Client: Which surface does this minibinder cover on the RimJ/RimL family protein N-acetyltransferase from Rhizomicrobium?

Target: MPISEVKIPHIETPRLILRGPRPEDFAPMLAMWQDPEVLTYFHSTGFSREDVWGRYLRIFGMWAVMGFGFFVVEDKASGAFAGVAGVFDTKRELDPPVPEGMPEAGWVLARAFHGKGYGTECMQAVFAWADEALNGPEIFCIMNPENQGSIRVAEKCGFAPWYICEHGGHPTKVMRRAPHGKPVTVA

Starting binder: MDQLDYLLLLLFGGRPMSPKARKRYRKQMKQLAKELGMDPMSKEFDEYLKKENPEYARRRAAREAAQ

Predicted complex (target, then binder):
């Protein structure tokens, strides 16, 4: 199947479009993954052009294989690239691990879109889609435990704290979300 | 060794941990317990980890069998 035939949903929010990647998205995507402000809570100072190209291509592969993946996030008003967001499975090497096959959620926004509620807006739309399209699975996310902005987005999307793991030699917060925004019950 | 050090041993498979790494993980475990409304030194928190993390439960059982 040619890449142009991979079906990726088109989702609209009040301010955003979530869609499949286009060739012109690579340049702003690269700029985002090389922006130190975007990478504040990553354990990296930047990603190479080759690394980002691999990430770009994997978006199509994930959708083709899994029926879910990242969306490109576009600002409606300007048409600008705003970031990437979605549900995916990259076979994360976490210790202790999450259950096999559990989908992961993630979002990374370009600098101009920080602190204005865009993360919550896009991810609420992602989860509305996922709850219906994926038969409502439980989903996890991970973040640097110091990343209060991402934690707040996760909380607003119905994620609850779950446990602390090791990822890449660092303590990493794991949160989980029940389908349809229901709170995770703590026993 | 206090309960947090023991929990870290079980959660991370007994891998060596520098004092700096141990401090980072202890901080995050305490914060997790607080977010869950639990005392990090309590049996309640230990039971939570056993219920919610099968690998923790497996490692705990394996260590107890070896003693």
């Amino acid at each position: 199947m040619p890449i142009s035939e991979v079906k990726i949903p088109h989702i609209e929010t009040p301010r955003l479009i979530l869609r499949g990647p286009r060739p012109e998205d690579f340049a702003p995507m690269l700029a985002m993954w090389q922006d130190p402000e975007v990478l504040t809570y990553f354990h990296s100072t930047g990603f190479s052009r080759e690394d980002v190209w691999g990430r770009y291509l994997r978006i199509f592969g994930m959708w083709a294989v899994m029926g879910f993946g990242f969306f490109v996030v576009e600002d409606k008003a300007s048409g600008a690239f705003a970031g990437v967001a979605g549900v995916f499975d990259t076979k994360r090497e976490l210790d202790p691990p999450v259950p096999e096959g559990m989908p992961e959620a993630g979002w990374v926004l370009a600098r101009a879109f920080h602190g204005k509620g865009y993360g919550t807006e896009c991810m609420q739309a992602v989860f509305a889609w996922a709850d219906e399209a994926l038969n409502g699975p439980e989903i996890f996310c991970i973040m640097n435990p110091e990343n209060q902005g991402s934690i707040r987005v996760a909380e607003k999307c119905g994620f609850a704290p779950w446990y602390i793991c090791e990822h890449g030699g660092h303590p990493t917060k794991v949160m989980r979300r029940a389908p349809h925004g229901k709170p995770v019950t703590v026993a | 060794m206090d309960q947090l050090d023991y929990l870290l041993l079980l959660l991370f498979g007994g891998r060596p941990m520098s004092p700096k790494a141990r401090k980072r993980y202890r901080k995050q475990m305490k914060q997790l317990a607080k977010e869950l409304g639990m005392d990090p030194m309590s049996k309640e928190f230990d039971e939570y980890l056993k219920k919610e993390n099968p690998e923790y439960a497996r490692r705990r059982a394996a260590r107890e069998a070896a003693q």

Consultant: It lies over the target's strands around P161 to E166 and H170 to R176, and the loop carrying D95, P96 and P97. All structures and binding effects here are computed predictions, not measurements.

Client: What does Q28T+E35G+Y48L do to the binder?

Consultant: Predicted affinity falls sharply. In the starting design, Q28 rests against the target's P145, I164 and P171, E35 pairs with K173, and Y48 hydrogen-bonds to the W162 backbone. The mutant has no reliable placement, and the three mutations can't be judged separately.

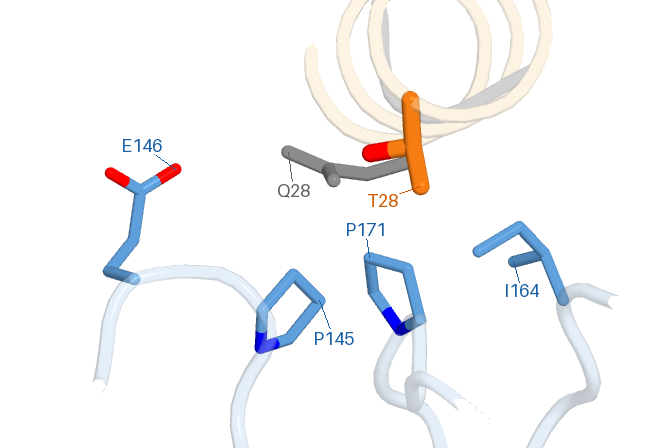
Q28T overlaid on the earlier pose near P145, I164 and P171, with the old side chain gray, the new orange and target residues blue. Only one of the repeated predictions is pictured each time, with dashes for its possible hydrogen bonds; the description keeps to bonds found in a majority of the models.

Client: And F12M+R24K+P54A?

Consultant: It is predicted to destabilize the complex greatly, leaving the binding mode uncertain. Binder F12 lies against the target's C165 and E166, and R24 against P171. P54 has no steady partner, though losing a proline could loosen its loop.

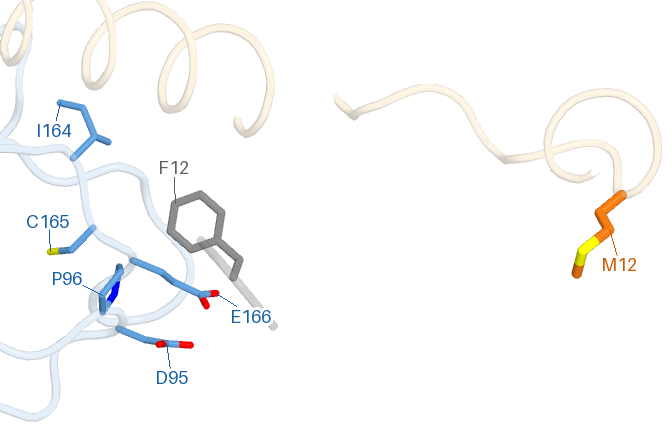
F12M overlaid on the earlier pose near C165 and E166.

Client: What about R24Q+Q28I+E52I?

Consultant: Predicted affinity falls, and the pose is unresolved. Two mutations alter the binder's contacts around target P171, while isoleucine cannot reproduce E52's salt bridge to target R176. Any could contribute.

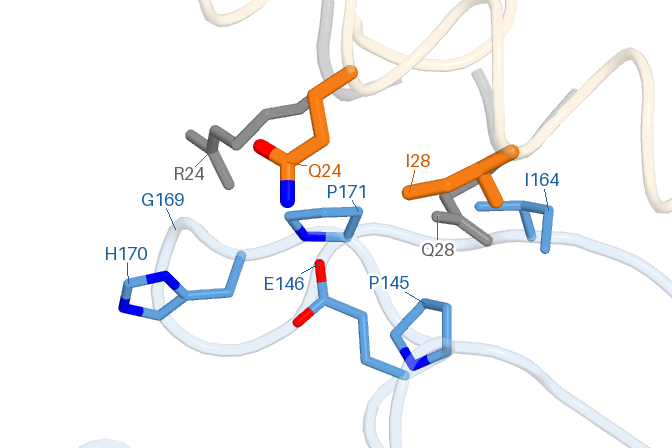
R24Q and Q28I near P145, I164 and P171.

Client: How does L32Y fare?

Consultant: Predicted affinity drops steeply, with no dependable pose. This helix 2 leucine nestles against the target's P161, Y163 and I164, where a larger, hydroxyl-bearing ring may not fit.

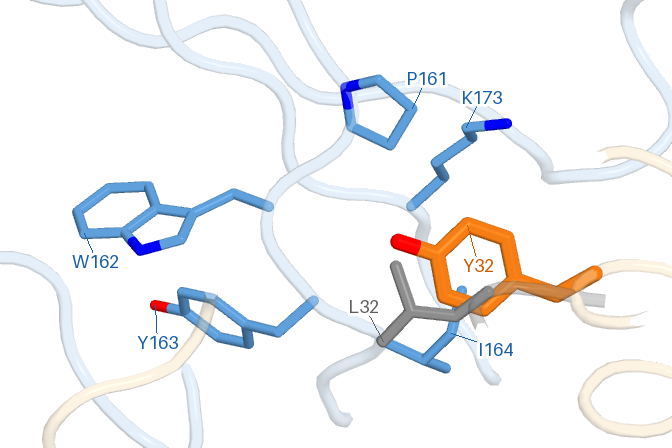
L32Y beside P161, Y163 and I164.

Client: E52D?

Consultant: That is predicted to destabilize the complex. Aspartate keeps the charge that pairs with target R176 but is one carbon shorter. Geometry may matter at this helix 3 position, though the pose is too uncertain to tell.

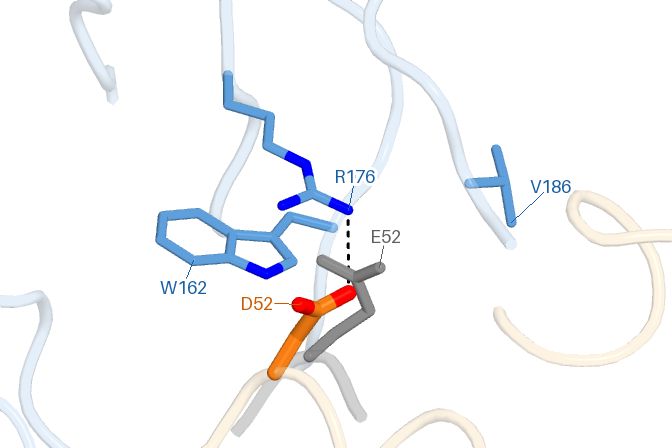
E52D near W162 and R176.

Client: And E35M?

Consultant: A large fall in predicted affinity, without a settled pose. In helix 2, E35 touches target P161 and forms a salt bridge with K173. Methionine could supply packing but no charge, which suggests the ion pair matters.

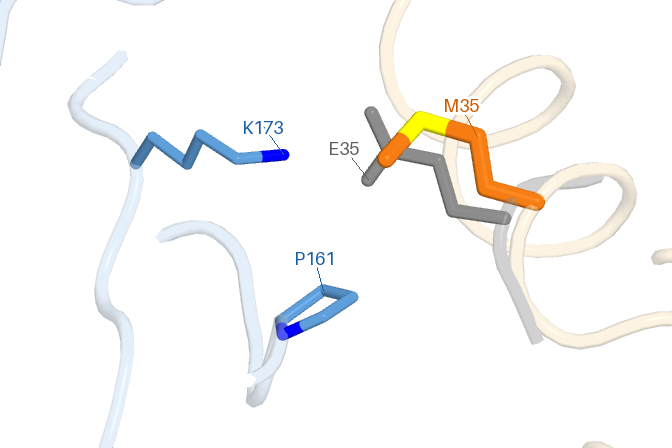
E35M overlaid on the earlier pose near P161 and K173.

Client: What happens with Y48A?

Consultant: It is predicted to destabilize the complex severely, and no clear placement emerges. The helix 3 tyrosine bonds to the target's W162 backbone and leans on V186. Alanine lacks both hydroxyl and ring, so either loss could be responsible.

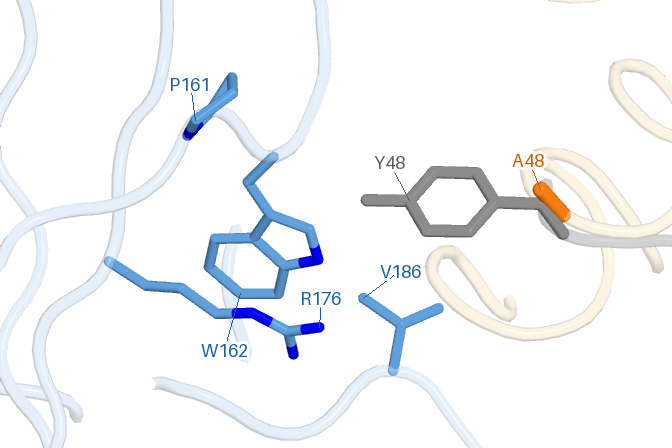
Y48A near W162 and V186.

Client: Suppose we take K27Y+E35L+E52D.

Consultant: Again predicted affinity falls a long way, with the pose in doubt. The mutant gives up the charges that pair binder K27 with target E146 and binder E35 with K173, and includes the already unfavorable E52D. The working design is still the starting sequence.

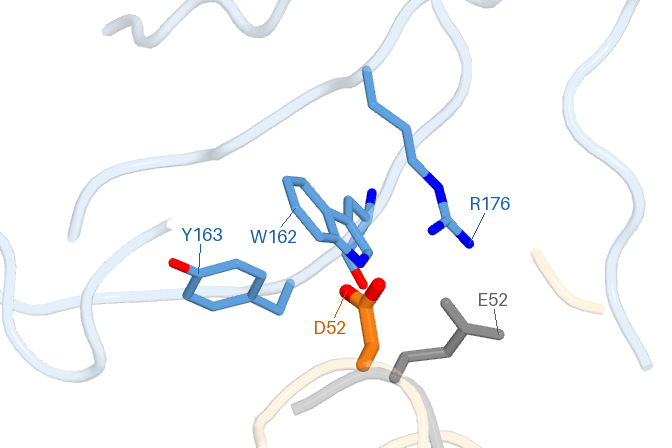
E52D overlaid on the earlier pose near W162 and R176.

Client: What about L11H?

Consultant: Predicted affinity rises sharply. Leucine, in helix 1, only packs against target P96. Histidine keeps that contact and hydrogen-bonds to the I164 backbone, plausibly tying the binder to loop and strand at once. Binder F12 also gains I164 and E52 gains W162, while the E55 contact with P97 and the R59 salt bridge with D95 drop out. This becomes the working design.

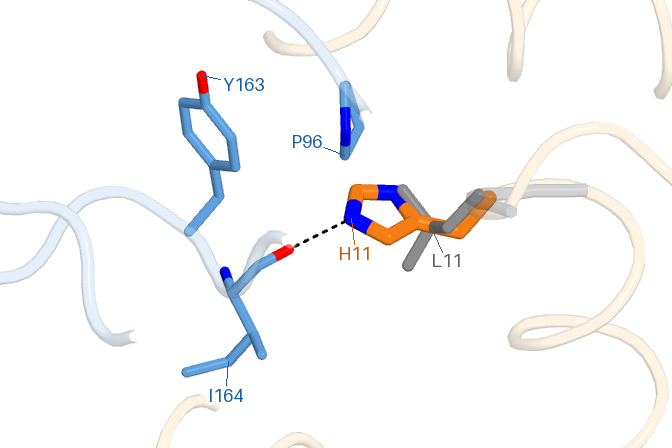
L11H beside P96, Y163 and I164.

Client: On that background, K20E+Y25F+Q28E?

Consultant: It is predicted to destabilize the complex greatly, and the placement becomes unreliable. Binder K20 has no steady partner, Y25 lies on the target's E166, H170 and P171, and Q28 on P145, I164 and P171. Added negative charge near an acidic surface might be costly, but no mutation is isolated.

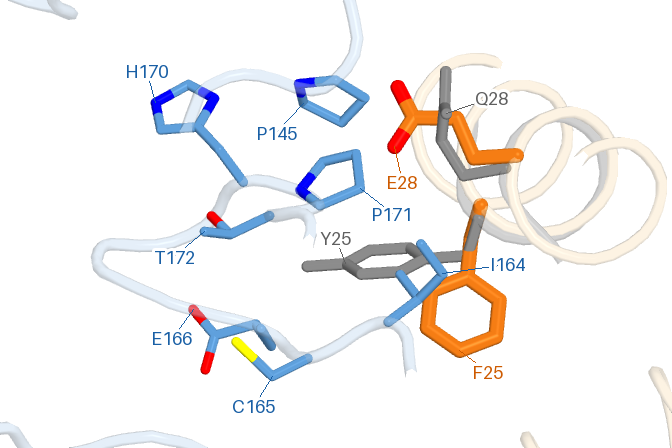
Y25F and Q28E overlaid on the earlier pose near I164, E166, H170 and P171.

Client: And A21K+Y25F+N53V?

Consultant: Predicted affinity rises. K21 forms a salt bridge with target E166, where alanine had no regular contact. F25 keeps the tyrosine's three partners, so the hydroxyl looks dispensable. V53 holds target P96, as asparagine did, and adds Y163, while binder E55 regains P97. The gain belongs to the set, and all three enter the working design.

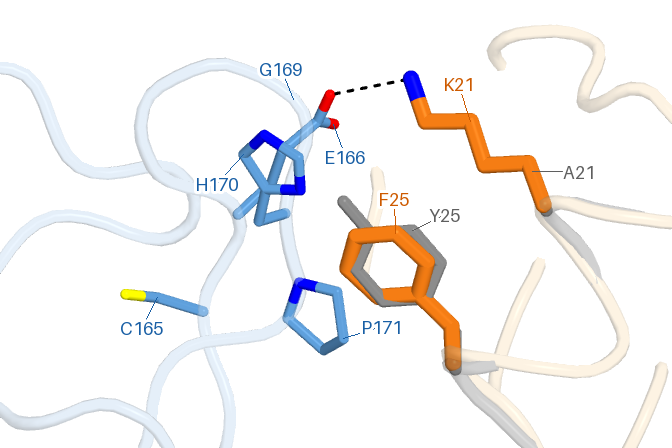
A21K and Y25F near E166, H170 and P171.

Client: How about F25R+E52L?

Consultant: A steep fall in predicted affinity, with no trustworthy pose. Arginine replaces the ring lying on target H170 and P171 with a flexible, charged chain, and leucine cannot pair with R176. Either could explain it.

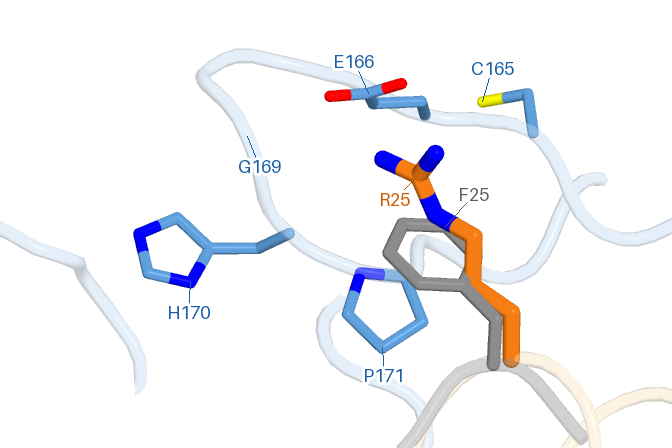
F25R overlaid on the earlier pose near E166, H170 and P171.

Client: R15H?

Consultant: Predicted affinity is essentially unchanged. This loop arginine bridges the target's D95 and E166, whereas histidine makes no lasting contact, and binder F12 loses D95 too. Those salt bridges apparently add little net stability. The working design keeps R15.

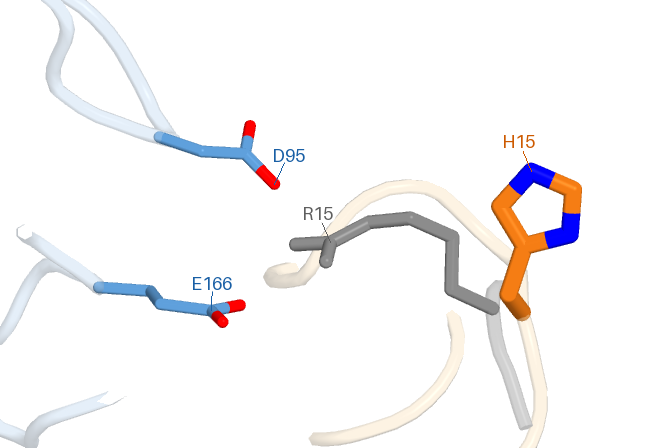
R15H near D95 and E166.

Client: What does M29R+E52D do?

Consultant: It is predicted to destabilize the complex strongly. M29 packs against target I164, which arginine only grazes. D52 retains both the R176 salt bridge and the backbone hydrogen bond to W162. A charge beside hydrophobic I164 is a plausible culprit, but E52D alone was unfavorable earlier, so both remain suspect.

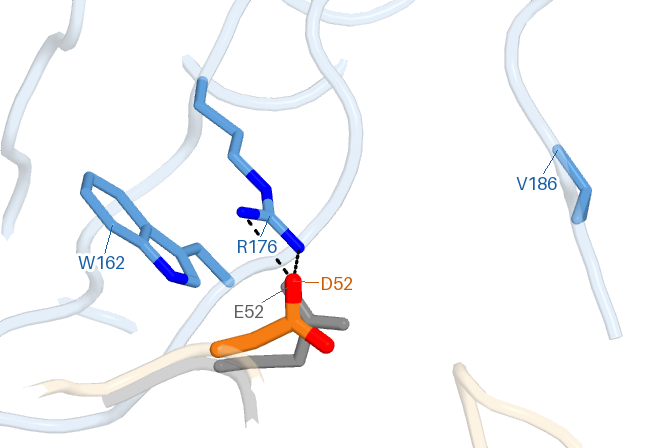
E52D beside W162 and R176.

Client: And R59L?

Consultant: Predicted affinity falls sharply, and the binder sits differently. In the working design, this helix 4 arginine again pairs with target D95, while leucine finds no steady partner. That ion pair may help orient the binder, although it was absent in the favorable L11H mutant.

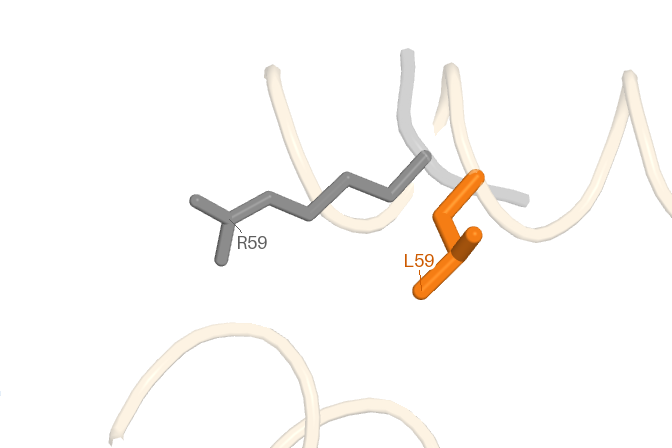
R59L, with the old binder overlaid on the new pose and no target residue near enough to draw.

Client: What about K21N+L49H?

Consultant: It is predicted to stabilize the complex. N21 gives up the salt bridge to target E166 and merely brushes G169, and position 49 has no steady contact before or after. Elsewhere, binder F25 gains I164 and P54 gains W162 and Y163, while F12 loses E166 and V53 loses P96. The mutated residues' own contacts don't explain the gain, which may reflect a subtle resettling. Both are carried forward.

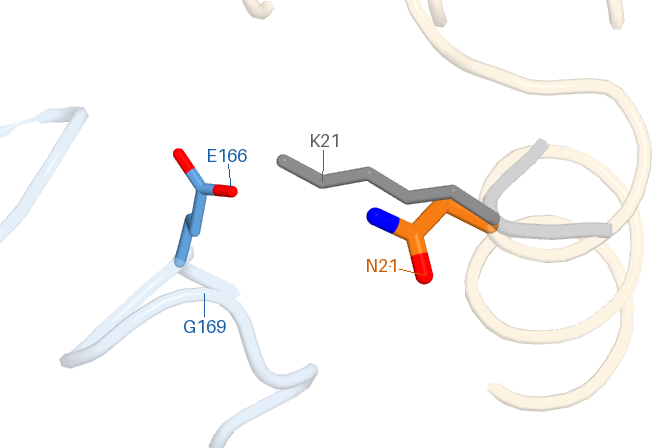
K21N near E166 and G169.

Client: Which design comes out best overall?

Consultant: That one, L11H+A21N+Y25F+L49H+N53V relative to the start, with much higher predicted affinity and a confidently modelled interface.

Its sequence: MDQLDYLLLLHFGGRPMSPKNRKRFRKQMKQLAKELGMDPMSKEFDEYHKKEVPEYARRRAAREAAQ

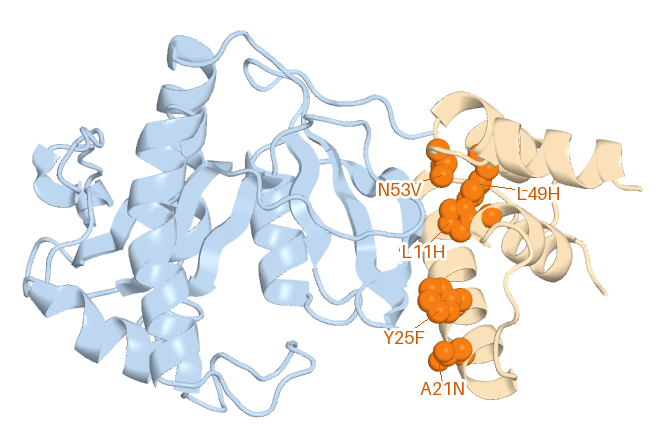
The whole final complex, target pale blue and binder pale orange, with side chains that differ from the start as orange spheres.

Client: So what does this target want from a binder?

Consultant: The predictions most clearly favor histidine at binder position 11, packing on target P96 and bonding to the I164 backbone. Around the target's Y163, I164 and P171, they favor close, uncharged packing: leucine at 32 and, on less direct evidence, an aromatic ring at 25, glutamine at 28 and methionine at 29. They also favor Y48 at the target's W162 backbone and three charge pairs: binder E35 with K173, E52 with R176 and R59 with D95. The salt bridges from binder positions 15 and 21 appear optional. The predictions argue against tyrosine at 32, alanine at 48, shortening E52, or replacing those three paired charges with hydrophobic side chains.